The binder covers a face of beta strands and bordering loops on a DUF5655 domain-containing protein from Taibaiella, where aromatic and aliphatic side chains lie among polar and positively charged ones. All structures and binding effects here come from computation, not from measurement.

Target sequence: MQNNVTDTALIDAFKAGKSSHSLALFDHLLNICGSIGGTRLYPTKTMIGIGKGDKATVWITQIGKNFVHIVLPFSQAYTDNLCFQKIAQVPGQLQYNHHLRIFNNADLNEEIRHFLRLALDTTPASG

Starting binder, a 69-residue minibinder: MDLVEDLEREAEKVTMNDDQREFFDDIIEDMKELQEQLATGSSSDSPEMLRIMIYVKYSVLSWLLEELQ

Folding the sequences together gives this model.
């Protein structure tokens, strides 16, 4: 879901020059997040956010050679779930970045979809 | 804490190919811009959103450097 012409340019730049395999993964991920409902894209120069309202809580940080890299910034670490390739606490902060690399559509399984919904349904903290 | 200085210091310890260097440098430039926006209040994004963006980018680059060591 896009908000304006500037957003389109940012998304196009993020996708430029990427392999057809990785772009298909990116599109599949966007379709999954869109199916949760009420979501919008939050594109920036170097990554694409996805969220509800004015906050983005799912971050696509890289379209790689044969993968898409996703970061879910939660306020707690979900260490009982092996789906995350890395969980990294930002030094001195209550932000735990949960890293996922998706190489095939099948990698976006029920467990990952659960965490995408969890991230997208999180109420943004007032700032 | 200066997250960019930390990443640049760690980057001196690894060898990056051209694609990795470009990826690293682009994200570093973006992080510096976001840090400036946070410090000056010049962004339409909230301080909370700016911090999340900075922290996500830090984490991505930190992991890249770990994989290269």
């Amino acid at each position: 879901m896009q908000n304006n012409v500037t957003d389109t340019a940012l998304i196009d730049a993020f996708k430029a020059g990427k392999s057809s395999h990785s772009l298909a993964l990116f599109d599949h991920l966007l379709n999954i997040c869109g199916s949760i409902g009420g979501t919008r894209l939050y594109p920036t120069k170097t990554m694409i956010g996805i969220g509800k309202g004015d906050k983005a809580t799912v971050w696509i940080t890289q379209i790689g050679k044969n993968f898409v890299h996703i970061v879910l910034p939660f306020s707690q670490a979900y260490t009982d779930n092996l789906c995350f390739q890395k969980i990294a606490q930002v030094p001195g902060q209550l932000q735990y970045n949960h890293h996922l690399r998706i190489f095939n559509n099948a990698d976006l399984n029920e467990e990952i979809r659960h965490f995408l919904r969890l991230a997208l349904d999180t109420t943004p903290a007032s700032g | 804490m200066d997250l960019v200085e930390d990443l640049e210091r760690e980057a001196e310890k690894v060898t990056m190919n051209d694609d990795q260097r470009e990826f690293f440098d682009d994200i570093i430039e973006d992080m510096k811009e976001l840090q400036e926006q946070l410090a000056t209040g010049s962004s339409s994004d909230s301080p909370e959103m700016l911090r999340i963006m900075i922290y996500v980018k830090y984490s991505v680059l930190s992991w890249l450097l770990e994989e290269l060591q």

The binder's third helix lies across the strands, while its second meets the target's Lys45–Thr46 loop. Each trial mutates the incumbent, the best binder so far, and is compared with it.

What happens with D30H in the second helix and S46N in a loop?

Result: The pair is predicted to improve binding and becomes the incumbent. His30 hydrogen-bonds and packs with target Thr46, as aspartate did. Asn46 grazes target Asp54, while binder Glu48 loses its salt bridge to target Lys55. These contacts do not explain the gain.

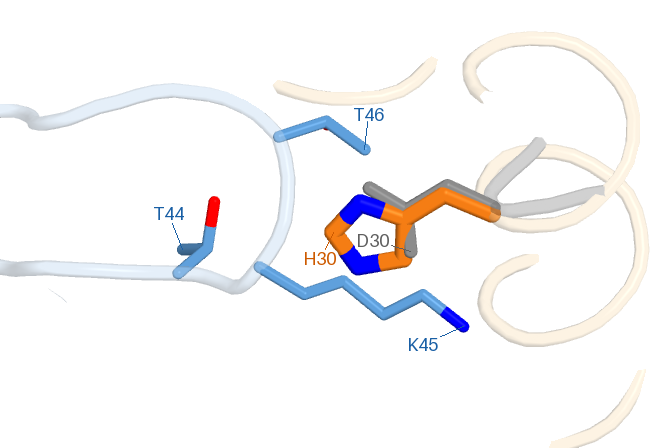
D30H beside target Thr44, Lys45 and Thr46, with the old side chain gray, the new one orange and target residues blue. The close-ups each come from a single predicted structure, whose polar contacts are dashed; some don't hold up in repeat predictions, and the text doesn't count them.

How do I27Y, I52Y and S59L fare?

Result: They are predicted to impair binding severely. Tyr27 adds hydrogen bonds to the target backbone, and Tyr52 extends from target Pro73 to Trp59 and Gln95. Leu59, however, cannot make serine's hydrogen bonds to target Asn97 and His99. That loss, or the added bulk, may outweigh the new contacts.

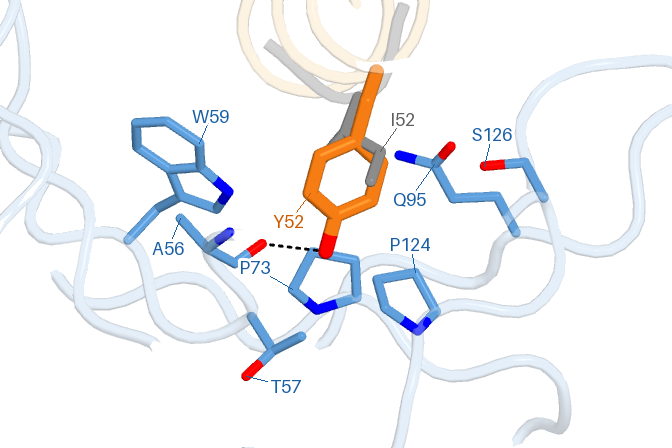
I52Y near target Trp59, Pro73 and Gln95.

What about E33R, M49R and Y55V?

Result: A large impairment of binding is predicted. Arg33 replaces a salt bridge to target Lys45 with a like charge. Arg49 brings charge beside target Tyr42 and Trp59, where methionine packed, and Val55 loses target Gln93. The charge changes are plausible causes, though neither is isolated.

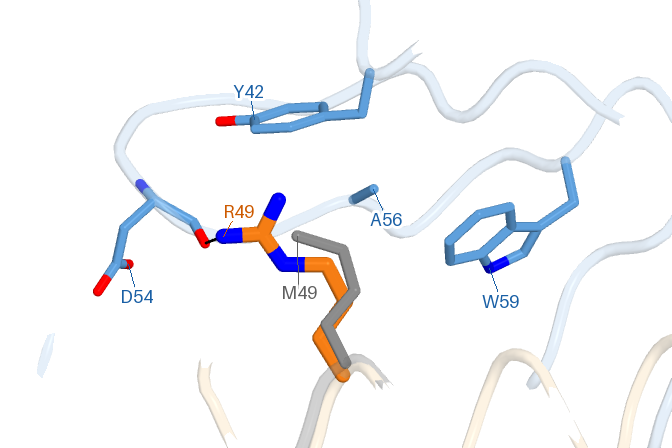
M49R near target Tyr42, Asp54, Ala56 and Trp59.

What do H30D, M53E and V56F do?

Result: Together they are predicted to impair binding greatly. Asp30 gains a salt bridge to target Lys45, but Glu53 abandons methionine's packing on target Thr44, Met47 and Trp59. Phe56 trades target Pro73 for Thr61 and Asn97, and binder Met49 loses its packing. Charge and bulk probably disrupt this nonpolar patch.

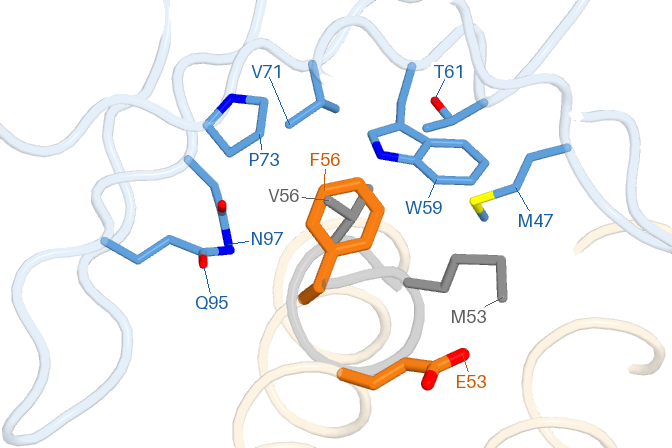
V56F and M53E near target Met47, Trp59, Val71 and Pro73.

What does W63Y do in the third helix?

Result: This mutation is predicted to improve binding and is carried forward. Tyrosine keeps tryptophan's packing on target His69, Gln85, Lys86 and His99, though not Arg101 in this model. A smaller ring with a hydroxyl may suit these polar surroundings better.

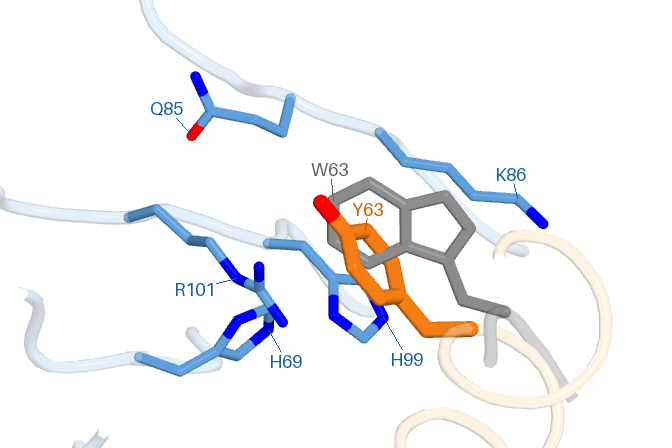
W63Y among target His69, Gln85, Lys86, His99 and Arg101.

What follows from F23L, V56N and Y63T?

Result: Binding is predicted to be badly impaired, and the binder cannot be placed reliably, so its new contacts are unknown. Phe23 had rested on target Gln62, Val56 on target Met47, Trp59, Val71 and Pro73, and Tyr63 between the target's histidines. Losing the rings and making a nonpolar anchor polar may remove too much support.

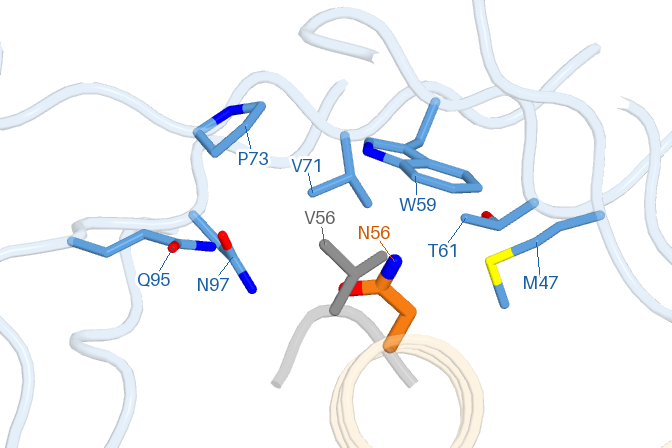
V56N with target Met47, Trp59, Val71 and Pro73.

How does the binder respond to I52F and Y63F?

Result: The pair is predicted to impair binding sharply. Phe52 packs on target Pro73 and Gln95, which isoleucine only brushed, while binder Met53 loses target Thr44. Phe63 keeps tyrosine's partners. The missing hydroxyl or a ring crowding position 52 could be responsible; the contacts cannot say which.

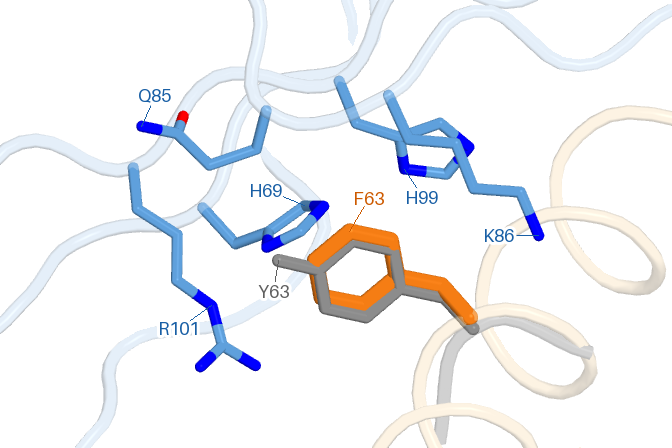
Y63F among target His69, Gln85, Lys86 and His99.

What comes of E12K, Y55G and V60T?

Result: This set is predicted to improve binding and becomes the incumbent. Gly55 gives up packing on target Val90, Gln93 and Gln95 but keeps the backbone hydrogen bond to Asn97. Thr60 only skims target Thr61, where valine packed, and position 12 stays off the interface. Binder Met1 and Leu3 gain target Pro91, and binder His30 gains target Thr44, so the helices may settle differently.

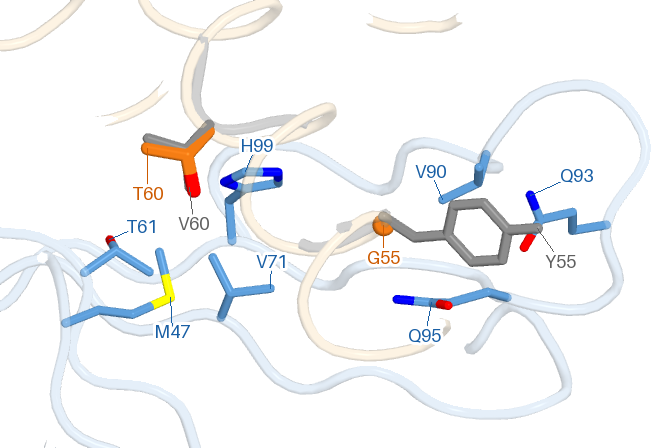
Y55G and V60T near target Thr61, Val71, Val90 and Gln95.

What about R51A, S59N and E67R, all in the third helix?

Result: They are predicted to impair binding heavily. Position 51 hardly meets the target either way. Asn59 keeps serine's hydrogen bond to target Asn97 but loses the one to His99, and Arg67 forfeits the salt bridge to target Arg101. Either loss could matter.

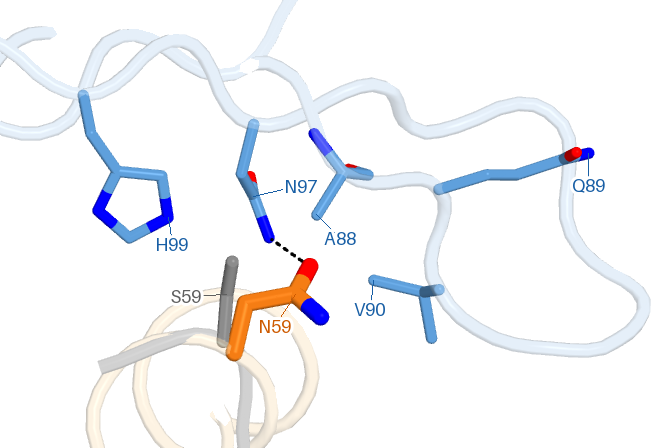
S59N near target Ala88, Asn97 and His99.

What does I52S do alone?

Result: Predicted binding is essentially unchanged, and the incumbent stays. Serine loses the packing on target Pro73 but retains the backbone hydrogen bond to target Gln95, suggesting that isoleucine's side chain contributes little.

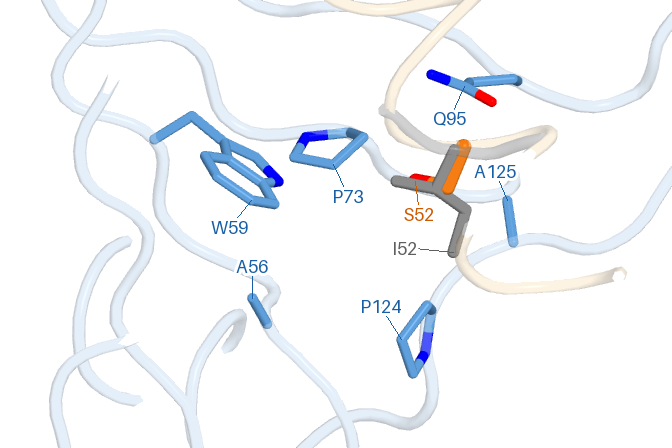
I52S near target Trp59, Pro73 and Gln95.

How do I52L, K57L and Y58F fare?

Result: The combination is predicted to improve binding and is adopted. Leu52 adds target Trp59 to its packing on Pro73. Leu57 loses lysine's hydrogen bond to target Thr46 but stays against Met47, and Phe58, like tyrosine, rests on target Pro91. Better nonpolar matching may help, though no mutation can be credited alone.

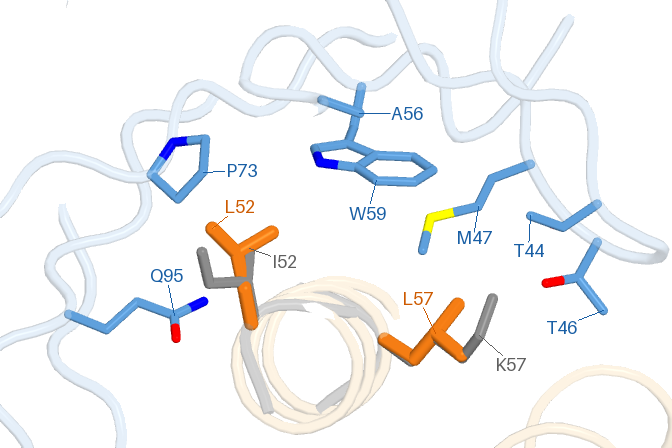
I52L and K57L near target Thr46, Met47, Trp59 and Pro73.

What happens with H30E and L52E?

Result: Binding is predicted to stay about level, so neither is kept. Glu30 makes a richer set of hydrogen bonds to the target's Thr44–Thr46 stretch, while Glu52 exchanges target Trp59 for Gln95 packing. A gain and a loss may cancel, or both positions may be tolerant.

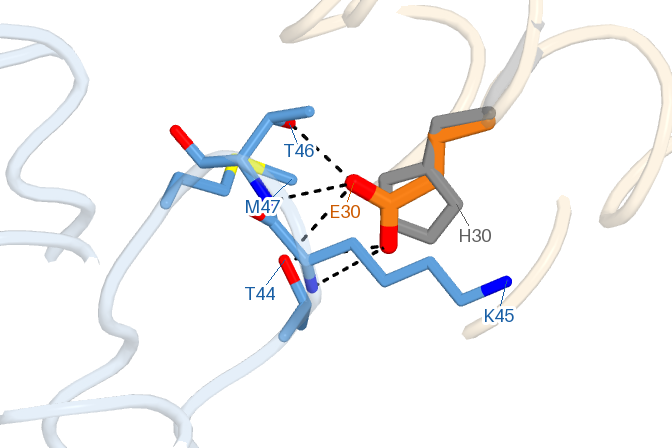
H30E beside target Thr44, Lys45, Thr46 and Met47.

What do L3I, F58R and S62Q change?

Result: Little changes in predicted binding, and the incumbent stands. Ile3 loses leucine's contact with target Pro91, and position 62 remains out of contact. Arg58 still packs on that proline, suggesting a ring is optional.

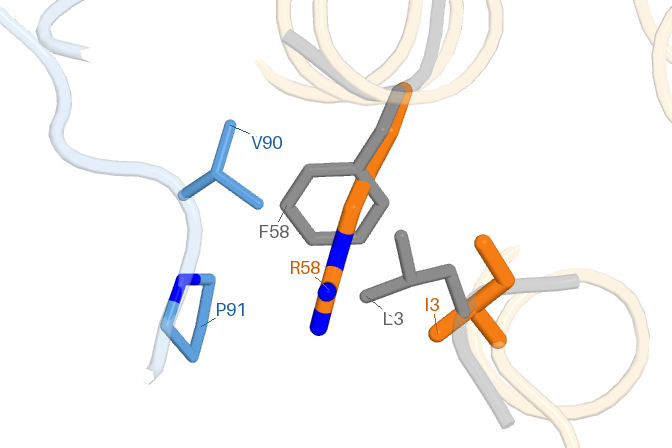
F58R and L3I near target Val90 and Pro91.

What does F58W do?

Result: It is predicted to leave binding much the same and is not adopted. The larger ring spreads from target Pro91 onto Gln89 and Val90, but covering more of this edge apparently adds little.

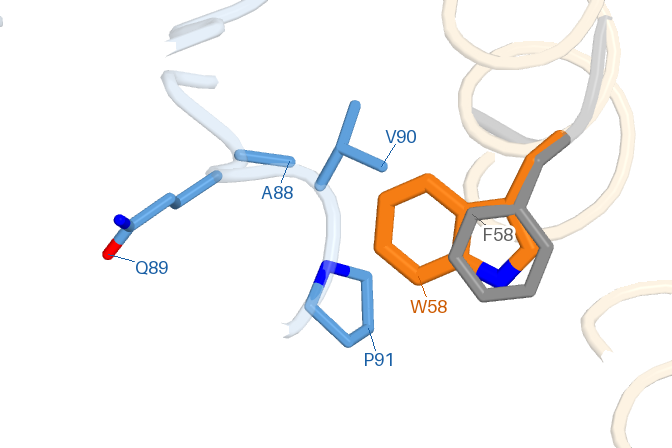
F58W near target Gln89, Val90 and Pro91.

What comes of F58L, E66P and E67D?

Result: These are predicted to impair binding greatly. Leu58 only grazes target Pro91, and the salt bridges to target Lys86 and Arg101 both vanish. Proline may distort the helix, while aspartate, despite keeping the charge, is probably too short to reach.

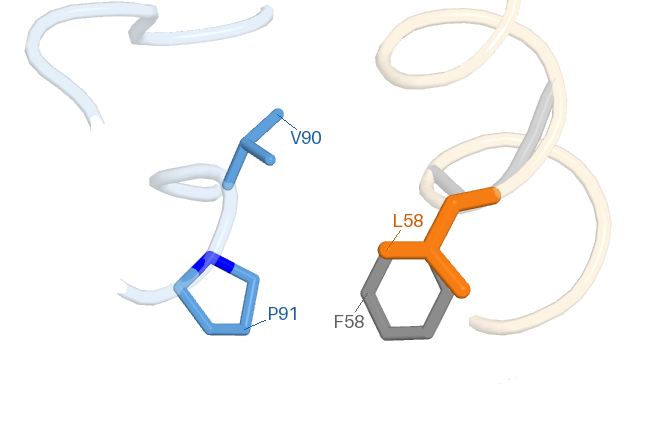
F58L near target Val90 and Pro91.

How does L57A fare?

Result: No clear change in binding is predicted, and Leu57 stays. Alanine hardly reaches target Met47, which binder Met53 also loses, while binder Thr60 gains target Thr61. Leucine's packing here seems dispensable.

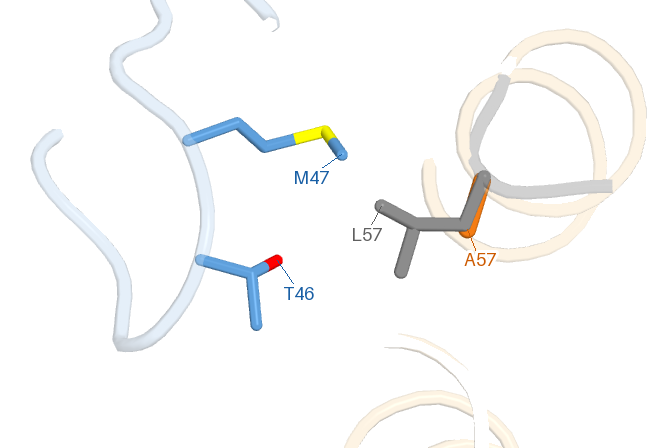
L57A near target Thr46 and Met47.

What does the charge reversal E66K do?

Result: Predicted binding holds about steady, and the incumbent remains. The salt bridge to target Lys86 gives way to a glancing contact. That bridge therefore seems minor, and its loss alone is unlikely to explain the previous result with proline here.

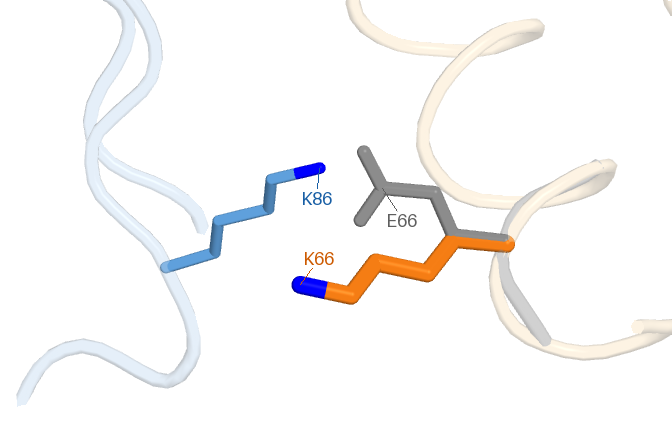
E66K beside target Lys86.

What follows from M49L with F58W?

Result: The pair is predicted to make little difference to binding and is not kept. Leu49 loses target Tyr42 and Lys55 and only brushes Ala56 and Trp59, while Trp58 again covers target Gln89 to Pro91. Since F58W alone was neutral, looser nonpolar packing at 49 appears tolerable.

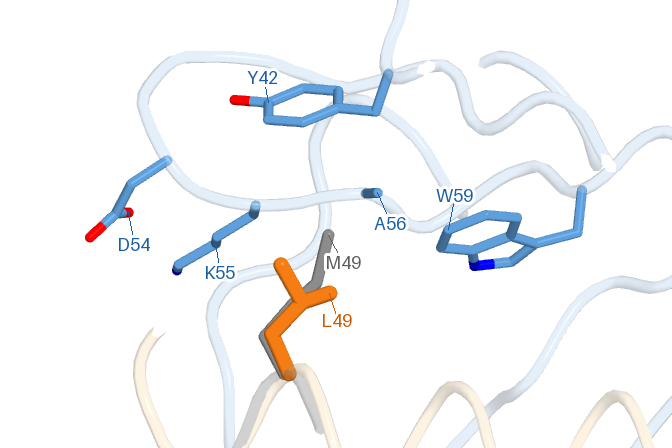
M49L near target Tyr42, Lys55, Ala56 and Trp59.

The best design overall carries E12K, D30H, S46N, I52L, Y55G, K57L, Y58F, V60T and W63Y. It is predicted to bind far better than the start, with a confidently modelled interface.

Final binder: MDLVEDLEREAKKVTMNDDQREFFDDIIEHMKELQEQLATGSSSDNPEMLRLMIGVLFSTLSYLLEELQ

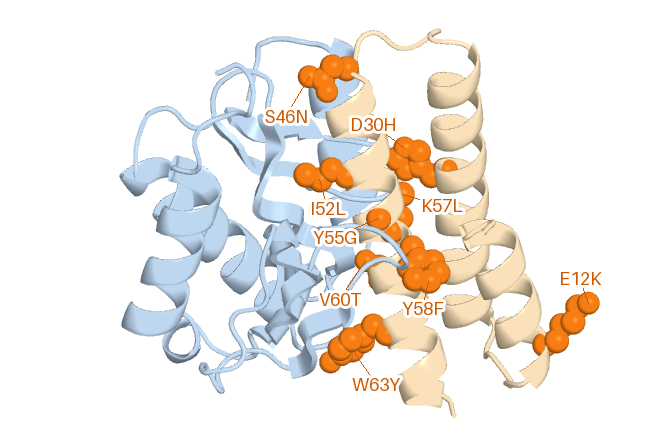
The final complex, with the target pale blue, the binder pale orange and side chains that differ from the start as orange spheres.

What does this target want from a binder? The predictions favor a third helix with moderately sized nonpolar side chains at 49, 53 and 56, covering target Trp59 and the nearby Tyr42, Met47, Val71 and Pro73. Beside them, they favor serine at 59 to hydrogen-bond with target Asn97 and His99, tyrosine at 63 against target His69 and His99, and glutamates at 33 and 67 facing target Lys45 and Arg101. Of these preferences, only tyrosine over tryptophan at 63 is shown by a single mutation.

Binder positions 52, 57, 58 and 66 accept varied side chains, position 55 can be glycine, and histidine or glutamate at 30 can hydrogen-bond to target Thr46. The predictions argue against aromatic rings at 52 or 56, polar or charged replacements at 49, 53 and 56, proline at 66, and changes to Ser59 or Glu67, although each warning comes from mutations made in combination.